The surface this binder covers, on a bacterial histidine triad nucleotide-binding protein, is a hydrophobic patch of leucine, isoleucine and valine side chains, bordered by loops that carry serines and acidic residues. The binder is a nanobody (VHH) of 123 residues. All structures and outcomes here are model predictions, and none has been checked by experiment.

The target sequence is MAVDSCLFCRIVAGEVPAERVATGDGVLAFRDIEPRAPVHVLVVPERHVASVHELDDGASGLLADCFALCRQVAEQEGIADGYRVTTNVGERGGQSVAHLHFHVLGGRQLGHIDSGAPEGPA

The starting nanobody is DVQLVESGGGLVQPGGSLRLSCAASGFTSSIKSMSWFRQAPGKEREFIGAIAIRYGFVYYADSEKGRFTISRDNSKNTLYLQMNSLRPEDTAVYYCAAANSYNLDDSNEDYYWGQGTLVTVSS

Modelled complex:
Amino acid sequence: MAVDSCLFCRIVAGEVPAERVATGDGVLAFRDIEPRAPVHVLVVPERHVASVHELDDGASGLLADCFALCRQVAEQEGIADGYRVTTNVGERGGQSVAHLHFHVLGGRQLGHIDSGAPEGPA
Amino acid sequence: DVQLVESGGGLVQPGGSLRLSCAASGFTSSIKSMSWFRQAPGKEREFIGAIAIRYGFVYYADSEKGRFTISRDNSKNTLYLQMNSLRPEDTAVYYCAAANSYNLDDSNEDYYWGQGTLVTVSS
């Protein structure tokens, strides 16, 4: 379940400090320490799953709980009129912590969905 | 460019202590963690532990027996490895590494590496 080397498992356990903003059934929301928008909250399942790609057939309830907490965060943060929920898979997808997390972003006009600039041409 | 320079290696008697330093430069905000590894002659490189820079959280390899302590001085961009109760089997080249992720085990595939510093534990 918990993984000692996983930063987010340690945050869930209360062993690493984080600014918690909401809790759900087996799900925790806390603020990103390097926010990319006026509201930038991370929603994570309490049990360790490395990414969306590591989910199994039994994960539908977990995902529903994650998105329910994303919605609750958007309401509580006053961004229900427009926000973005994203999750990254793998280093090349921009994932910097190998624990499934959803970014809830809002509080300003967000840009278009894009993958950023490509890595330099070969 | 990210540059890592280890220092503090040398000859030490069994039971002694040594503190290694890793001076870091060229760090960008994308650097999330720093680590210590070692490689004994004829053996594969071994993960010792890592620190999540912004969080200050330190993780040690399961094989670590509590003789080594990792710390970091943010004002000097310097990572430390304090080694106590040294044994001949601790003889190795010690490497500092940095990564763009908070993966604090050796699962990170894309490290920036220092050149290493030799520690010899012998009478």
């Amino acid at each position: 379940m918990a993984v000692d080397s996983c930063l987010f498992c340690r945050i869930v356990a209360g062993e690493v400090p984080a600014e918690r903003v909401a809790t759900g059934d087996g799900v925790l929301a806390f603020r990103d320490i390097e926010p990319r928008a006026p509201v930038h909250v991370l929603v994570v399942p309490e049990r360790h799953v490395a990414s969306v790609h590591e989910l199994d057939d039994g994960a539908s309830g977990l995902l529903a709980d994650c998105f329910a907490l994303c919605r609750q965060v958007a309401e509580q943060e006053g961004i229900a009129d427009g926000y973005r929920v994203t999750t990254n898979v793998g280093e090349r997808g921009g994932q910097s912590v190998a624990h499934l997390h959803f970014h809830v972003l809002g509080g300003r006009q967000l840009g278009h969905i894009d993958s950023g600039a490509p890595e330099g041409p070969a | 460019d990210v540059q890592l320079v280890e220092s503090g290696g040398g000859l030490v008697q069994p039971g002694g202590s040594l503190r290694l330093s890793c001076a870091a430069s060229g760090f960008t905000s994308s650097i999330k963690s720093m680590s210590w590894f070692r490689q004994a002659p004829g053996k594969e490189r071994e993960f010792i532990g890592a620190i999540a820079i912004r969080y200050g959280f330190v993780y040690y390899a399961d094989s670590e027996k509590g003789r080594f302590t990792i710390s970091r001085d943010n004002s000097k961009n310097t990572l430390y490895l304090q080694m106590n109760s040294l044994r001949p089997e601790d003889t190795a080249v010690y490497y500092c590494a940095a990564a763009n992720s908070y993966n604090l085990d050796d699962s990170n595939e894309d490290y920036y590496w220092g050149q290493g510093t030799l520690v010899t534990v012998s009478s």

Numbering is sequential along each chain and follows no antibody scheme. Each mutant is made from the incumbent, the best design so far, and compared with it. Substitutions are always in the binder.

Is Ser101→Asn likely to make the binder stickier toward the target?

Yes, it is predicted to be stickier. This CDR3 residue rests against the target's Ser96 both before and after, while the binder's Asn103 loses its hydrogen bond to the backbone of target Ala98. The longer amide may suit this polar edge, but the contacts do not explain the gain. Asn101 is carried forward.

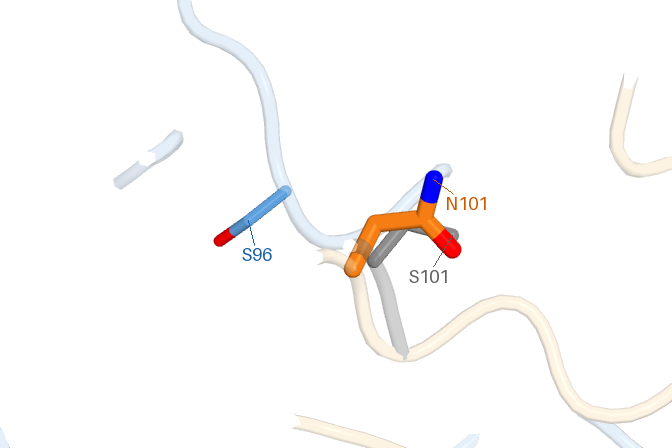
Ser101→Asn is shown with the old side chain in gray, the new one in orange and the target's Ser96 in blue. Each close-up shows one of several predicted models, with close polar atoms joined by dashes; the text goes by what most predictions agree on, which may be fewer bonds.

Is binding diminished in the Tyr59→Leu/Asn103→Asp mutant?

Yes, predicted binding is greatly diminished. In CDR2, leucine still meets the target's Asp4 and Ser5, while the new CDR3 aspartate only grazes target Ala98. The binder's Asp105 gains a hydrogen bond to that serine, but its Asp62 now sits near the like-charged target Asp4. Losing the ring and adding negative charge could both contribute.

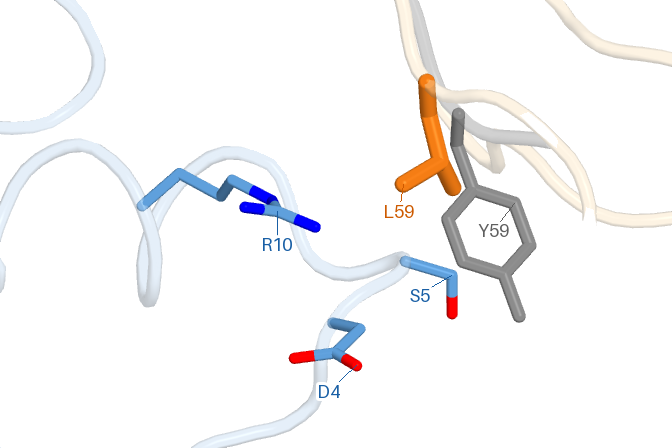
Tyr59→Leu is shown beside the target's Asp4, Ser5 and Arg10.

Would Phe57→Met/Asp105→Gly be a stronger or a weaker candidate for binding?

Much weaker, the model suggests, and it cannot place this mutant reliably on the target. The incumbent's Phe57, in CDR2, lies against target Leu7, Arg10 and Val16, whereas its Asp105, in CDR3, hardly reaches target Ser5. Methionine may be a poor replacement for a flat ring, or glycine may loosen CDR3.

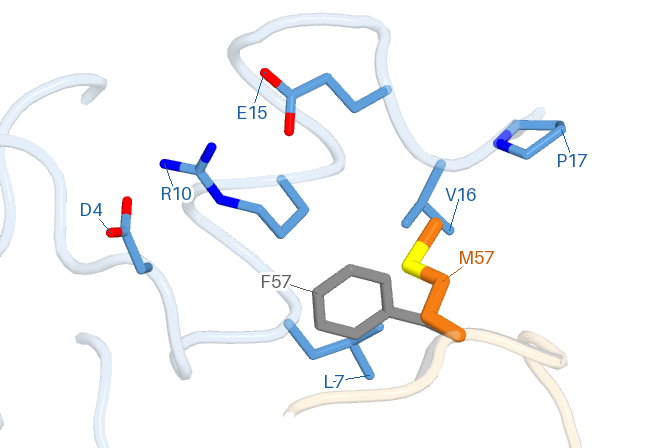
Phe57→Met is laid onto the incumbent's pose near the target's Leu7, Arg10 and Val16.

Would Lys32→Tyr/Phe57→Ser/Tyr59→Phe disrupt binding?

Yes, severe disruption is predicted, with no dependable bound structure. Tyrosine cannot reproduce the salt bridge from CDR1's Lys32 to target Glu34, and serine offers little of the hydrophobic surface that Phe57 brings. Position 59 loses only a hydroxyl, so the other substitutions look the likelier causes.

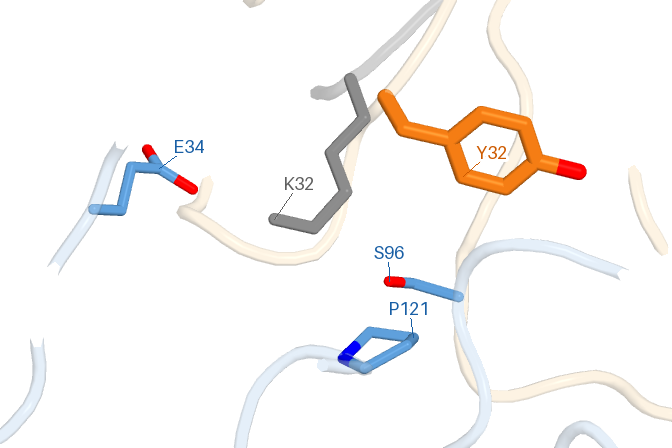
Lys32→Tyr is laid onto the incumbent's pose near the target's Glu34, Ser96 and Pro121.

Does Arg54→Ile/Leu104→Ser compromise binding?

Yes, modelled binding is badly compromised, and the mutant's placement is uncertain. In the incumbent, CDR2's Arg54 forms a salt bridge with target Glu34, and CDR3's Leu104 just brushes target Ser5. A branched hydrocarbon may sit poorly beside the glutamate, or the leucine may help shape its own loop.

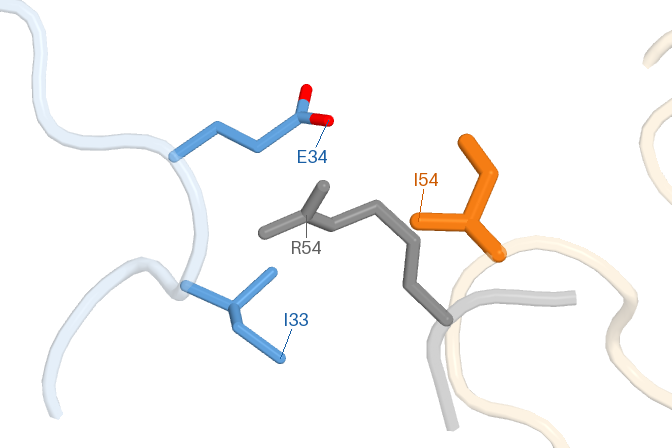
Arg54→Ile is shown beside the target's Ile33 and Glu34.

Does Arg54→Thr/Phe57→Arg/Asn103→Gly give the target a stronger partner than the incumbent?

No, a far weaker one is predicted, and no convincing complex emerges. Arginine brings a charge to the position that faces the target's hydrophobic Leu7 and Val16 and its positive Arg10. That is a plausible mismatch, though it cannot be separated from the threonine at 54 or the flexible glycine in CDR3.

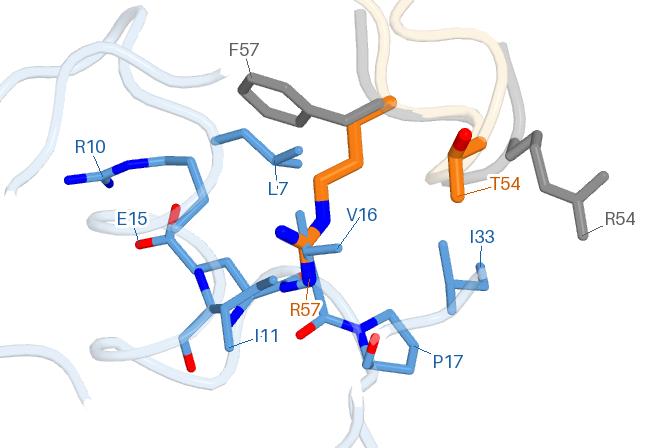
Phe57→Arg and Arg54→Thr are laid onto the incumbent's pose near the target's Leu7, Arg10, Val16 and Ile33.

Is Phe57→Tyr/Tyr102→Thr/Leu104→Tyr likely to make the binder stickier?

No, it is expected to be far less sticky, and the model cannot settle how it docks. CDR3's Tyr102 normally nestles against target Leu7 and Val97, and threonine is probably too short to span them. The extra hydroxyl at 57 and the extra bulk at 104 may also cost something.

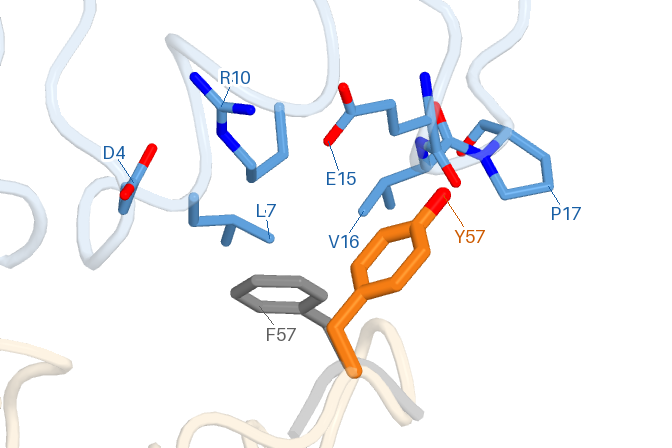
Phe57→Tyr is laid onto the incumbent's pose near the target's Leu7, Arg10 and Val16.

Is binding diminished with Tyr59→Phe alone?

No, predicted binding is about the same, and the incumbent keeps Tyr59. Either ring lies against the target's Asp4 and Ser5, so the hydroxyl appears dispensable. This also points to positions 32 and 57 as the likelier trouble in Lys32→Tyr/Phe57→Ser/Tyr59→Phe.

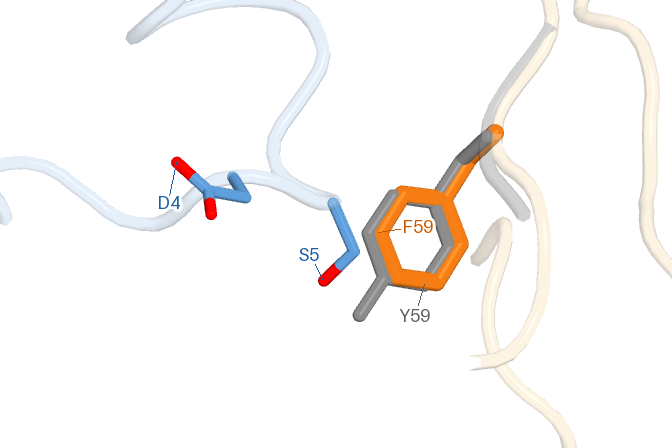
Tyr59→Phe is shown beside the target's Asp4 and Ser5.

Would Arg54→Phe/Tyr55→Leu/Asp105→His be a stronger or a weaker candidate?

Far weaker by prediction, with no trustworthy docked arrangement. The incumbent's Tyr55, in CDR2, covers the target's hydrophobic patch at Leu7, Ile11, Val16 and Ile33. Leucine is also hydrophobic but may be too small to do the same. The charge at 54 disappears too, and no single substitution can be blamed.

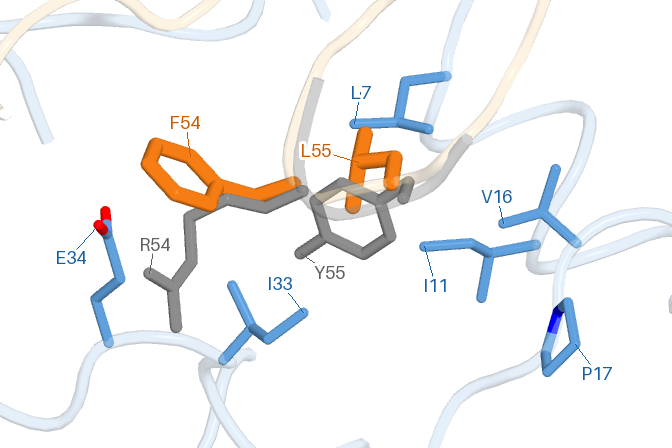
Tyr55→Leu and Arg54→Phe are laid onto the incumbent's pose near the target's Leu7, Ile11, Val16, Ile33 and Glu34.

Would Tyr55→Phe/Asn103→Ile/Asp110→Tyr disrupt binding?

Yes, computed binding is weaker, although the contacts look favorable. Phe55 keeps the tyrosine's hydrophobic partners, and Ile103 leans on target Ala98. Replacing CDR3's Asp110 removes a like charge near target Glu91, to which the binder's Tyr111 now hydrogen bonds. These contacts leave the loss unexplained, a reminder that added contacts need not improve a design.

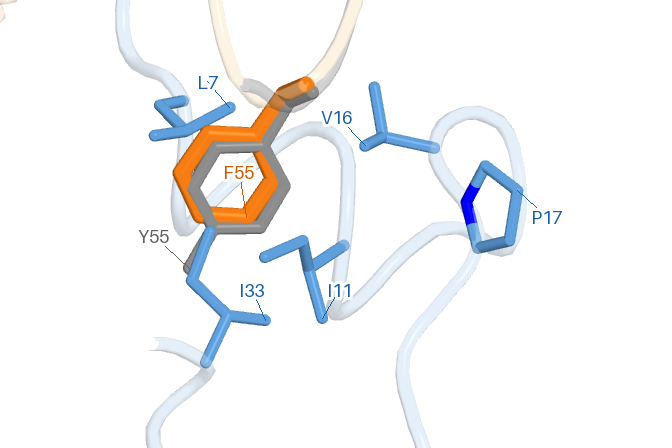
Tyr55→Phe is shown among the target's Leu7, Ile11, Val16 and Ile33.

Does Asp105→Met compromise binding?

Yes, the prediction is a large loss. Both side chains only skim the target's Ser5, so direct contacts do not account for it. The aspartate may support the conformation of CDR3. Its replacement could therefore also have hurt the earlier mutants carrying glycine or histidine here.

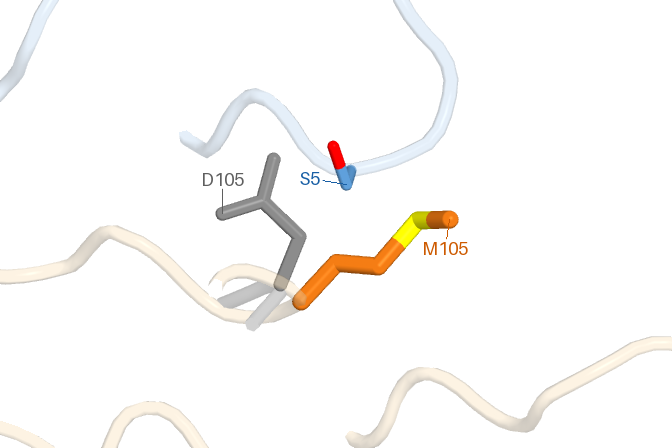
Asp105→Met is shown beside the target's Ser5.

Does Tyr59→Val/Tyr102→Leu give the target a stronger partner?

No, a much weaker one in the model. Val59 still meets target Ser5 but no longer reaches Asp4. Leu102 keeps the backbone hydrogen bond with target Ser96 and the contact with Val97, but loses target Leu7. Each smaller side chain covers less of the target, which suggests that a ring's reach matters at one or both positions.

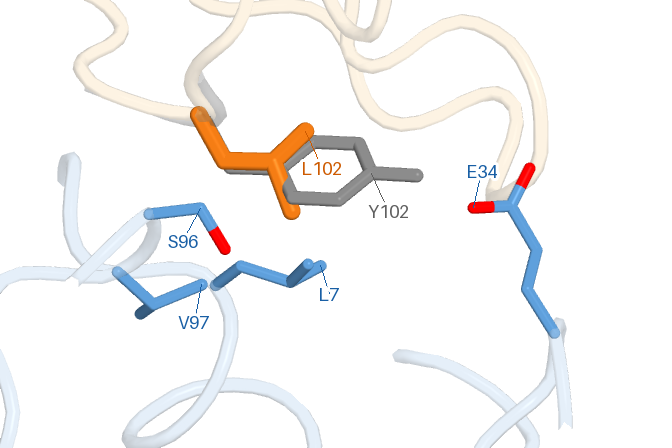
Tyr102→Leu is shown among the target's Leu7, Glu34, Ser96 and Val97.

Is Arg54→His/Tyr102→Asn likely to make the binder stickier?

No, it is predicted to be much less sticky, and its position on the target is unresolved. Asparagine could in principle keep the backbone hydrogen bond with target Ser96, but a small polar group is a poor match for target Leu7 and Val97. Histidine at 54, beside target Glu34 if the pose held, may share the blame.

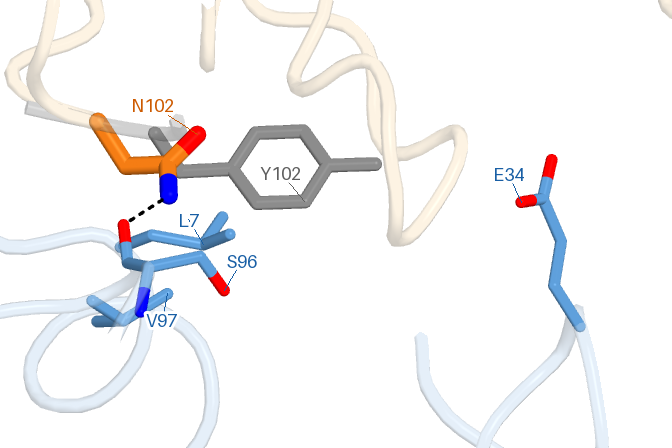
Tyr102→Asn is shown among the target's Leu7, Glu34, Ser96 and Val97.

Is binding diminished in the Asn103→Met mutant?

Yes, computed binding falls sharply. Asparagine makes only glancing contact with the target's Ser96 and Ala98, while methionine settles against Ala98, so the contacts give no reason for the drop. Aspartate, glycine and isoleucine here also appear in losing mutants, which hints that asparagine has a structural role in CDR3.

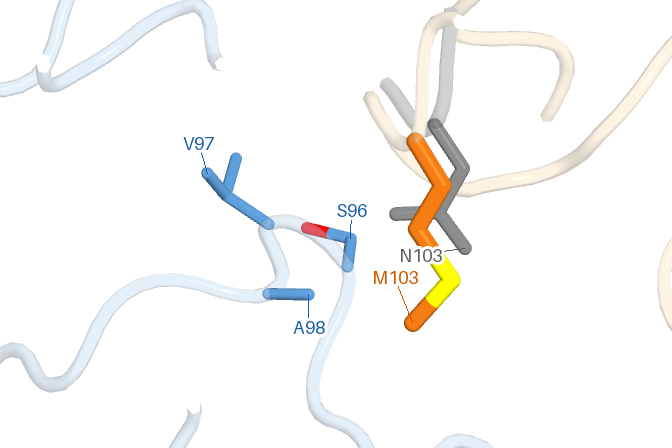
Asn103→Met is shown beside the target's Ser96, Val97 and Ala98.

Would Thr28→Ile/Arg54→Asn/Val58→Ile be a stronger or a weaker candidate?

Stronger, according to the model, and all three substitutions are carried forward. Asn54 replaces the salt bridge to target Glu34 with a hydrogen bond, so a positive charge at 54 appears unnecessary. Positions 28, in CDR1, and 58, in CDR2, make no lasting target contact before or after, but the binder's Phe27 now rests on target Pro121. The gain cannot be assigned to any one substitution.

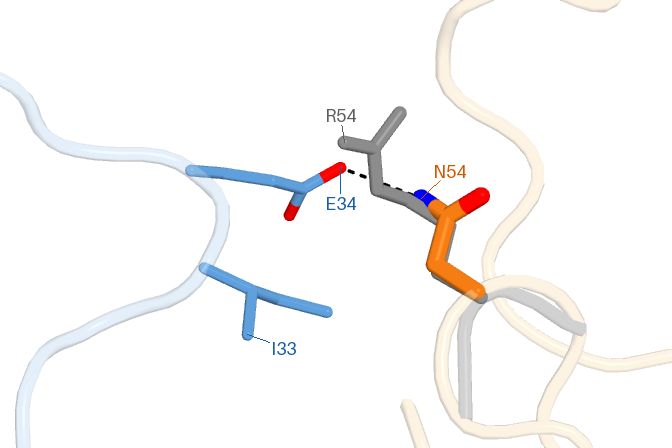
Arg54→Asn is shown beside the target's Ile33 and Glu34.

Would Phe27→Tyr disrupt binding?

No, predicted binding looks undisturbed, and the incumbent keeps Phe27. With tyrosine, this CDR1 position loses its steady contact with target Pro121, which suggests that the contact contributes little.

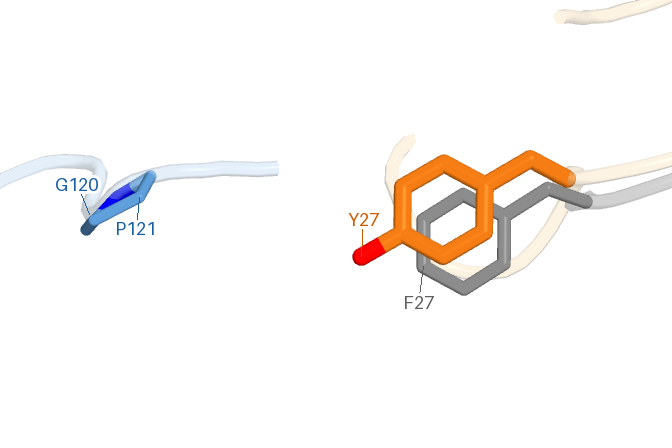
Phe27→Tyr is shown near the target's Gly120 and Pro121.

Does Phe27→Asn/Ala52→Leu/Asn54→Val compromise binding?

Yes, the expected loss is large, and the model finds no reliable fit. CDR2's Ala52 lies just within reach of target Leu7, so leucine may crowd the interface. Valine's side chain cannot hydrogen bond to target Glu34, and its branching may strain the loop. The ring at 27 is lost as well, leaving the cause open.

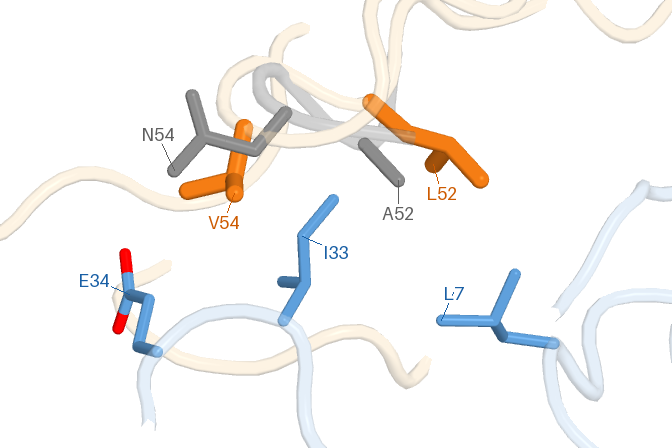
Asn54→Val and Ala52→Leu are shown near the target's Leu7, Ile33 and Glu34.

Does Asn54→Gly/Ile58→Val give the target a stronger partner than the incumbent?

Yes, a stronger partner is predicted, and both substitutions are kept, returning position 58 to its starting valine. Gly54 gives up the hydrogen bond to target Glu34 and only grazes Ile33. The binder's Ala52 now presses on target Leu7 and its Tyr102 on target Ser96, while its Lys32 leaves that serine and sits near the like-charged target Arg36. Glycine may let CDR2 settle closer, although an indirect effect from position 58 cannot be excluded.

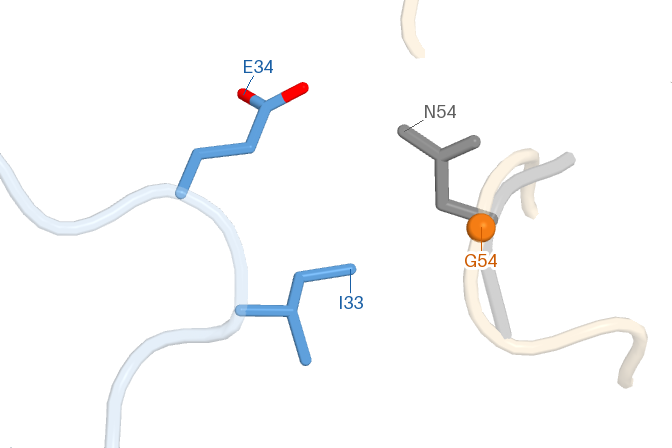
Asn54→Gly is shown beside the target's Ile33 and Glu34.

Which design is best overall?

It is the one that differs from the start by Thr28→Ile/Arg54→Gly/Ser101→Asn. It ranks far above the starting nanobody, and its interface is predicted with confidence.

Its sequence is DVQLVESGGGLVQPGGSLRLSCAASGFISSIKSMSWFRQAPGKEREFIGAIAIGYGFVYYADSEKGRFTISRDNSKNTLYLQMNSLRPEDTAVYYCAAANNYNLDDSNEDYYWGQGTLVTVSS

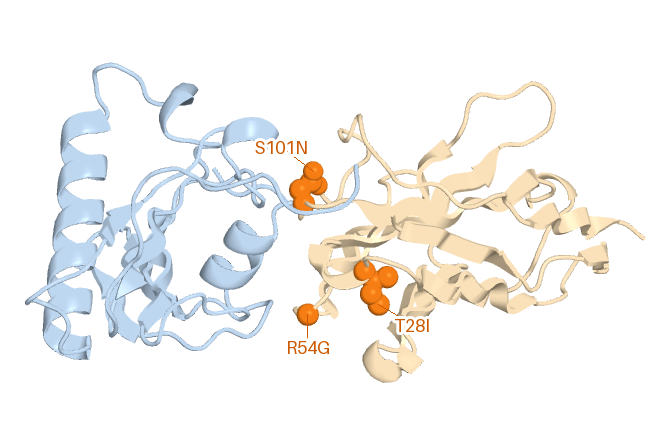
The final complex is shown with the target in pale blue, the binder in pale orange and the side chains that differ from the start as orange spheres.

What does this target want from a binder?

The predictions favor aromatic side chains over its hydrophobic patch. The binder's Tyr55, Phe57 and Tyr102 converge on target Leu7, and Tyr102 also pairs its backbone with that of target Ser96. A ring at binder position 59, tyrosine or phenylalanine, covers target Asp4 and Ser5. Every mutant that makes one of these positions nonaromatic fares far worse, though always alongside other substitutions.

Around that core, the favored binder keeps Lys32 for a salt bridge with target Glu34, a small alanine at 52 and asparagine at 101. At 54 the predictions favor glycine, followed by asparagine, while branched or aromatic residues appear only in losing combinations. They also favor keeping the binder's short, polar Asn103 and Asp105 and avoiding methionine at either: both scarcely meet the target, yet that substitution alone brings a large predicted loss.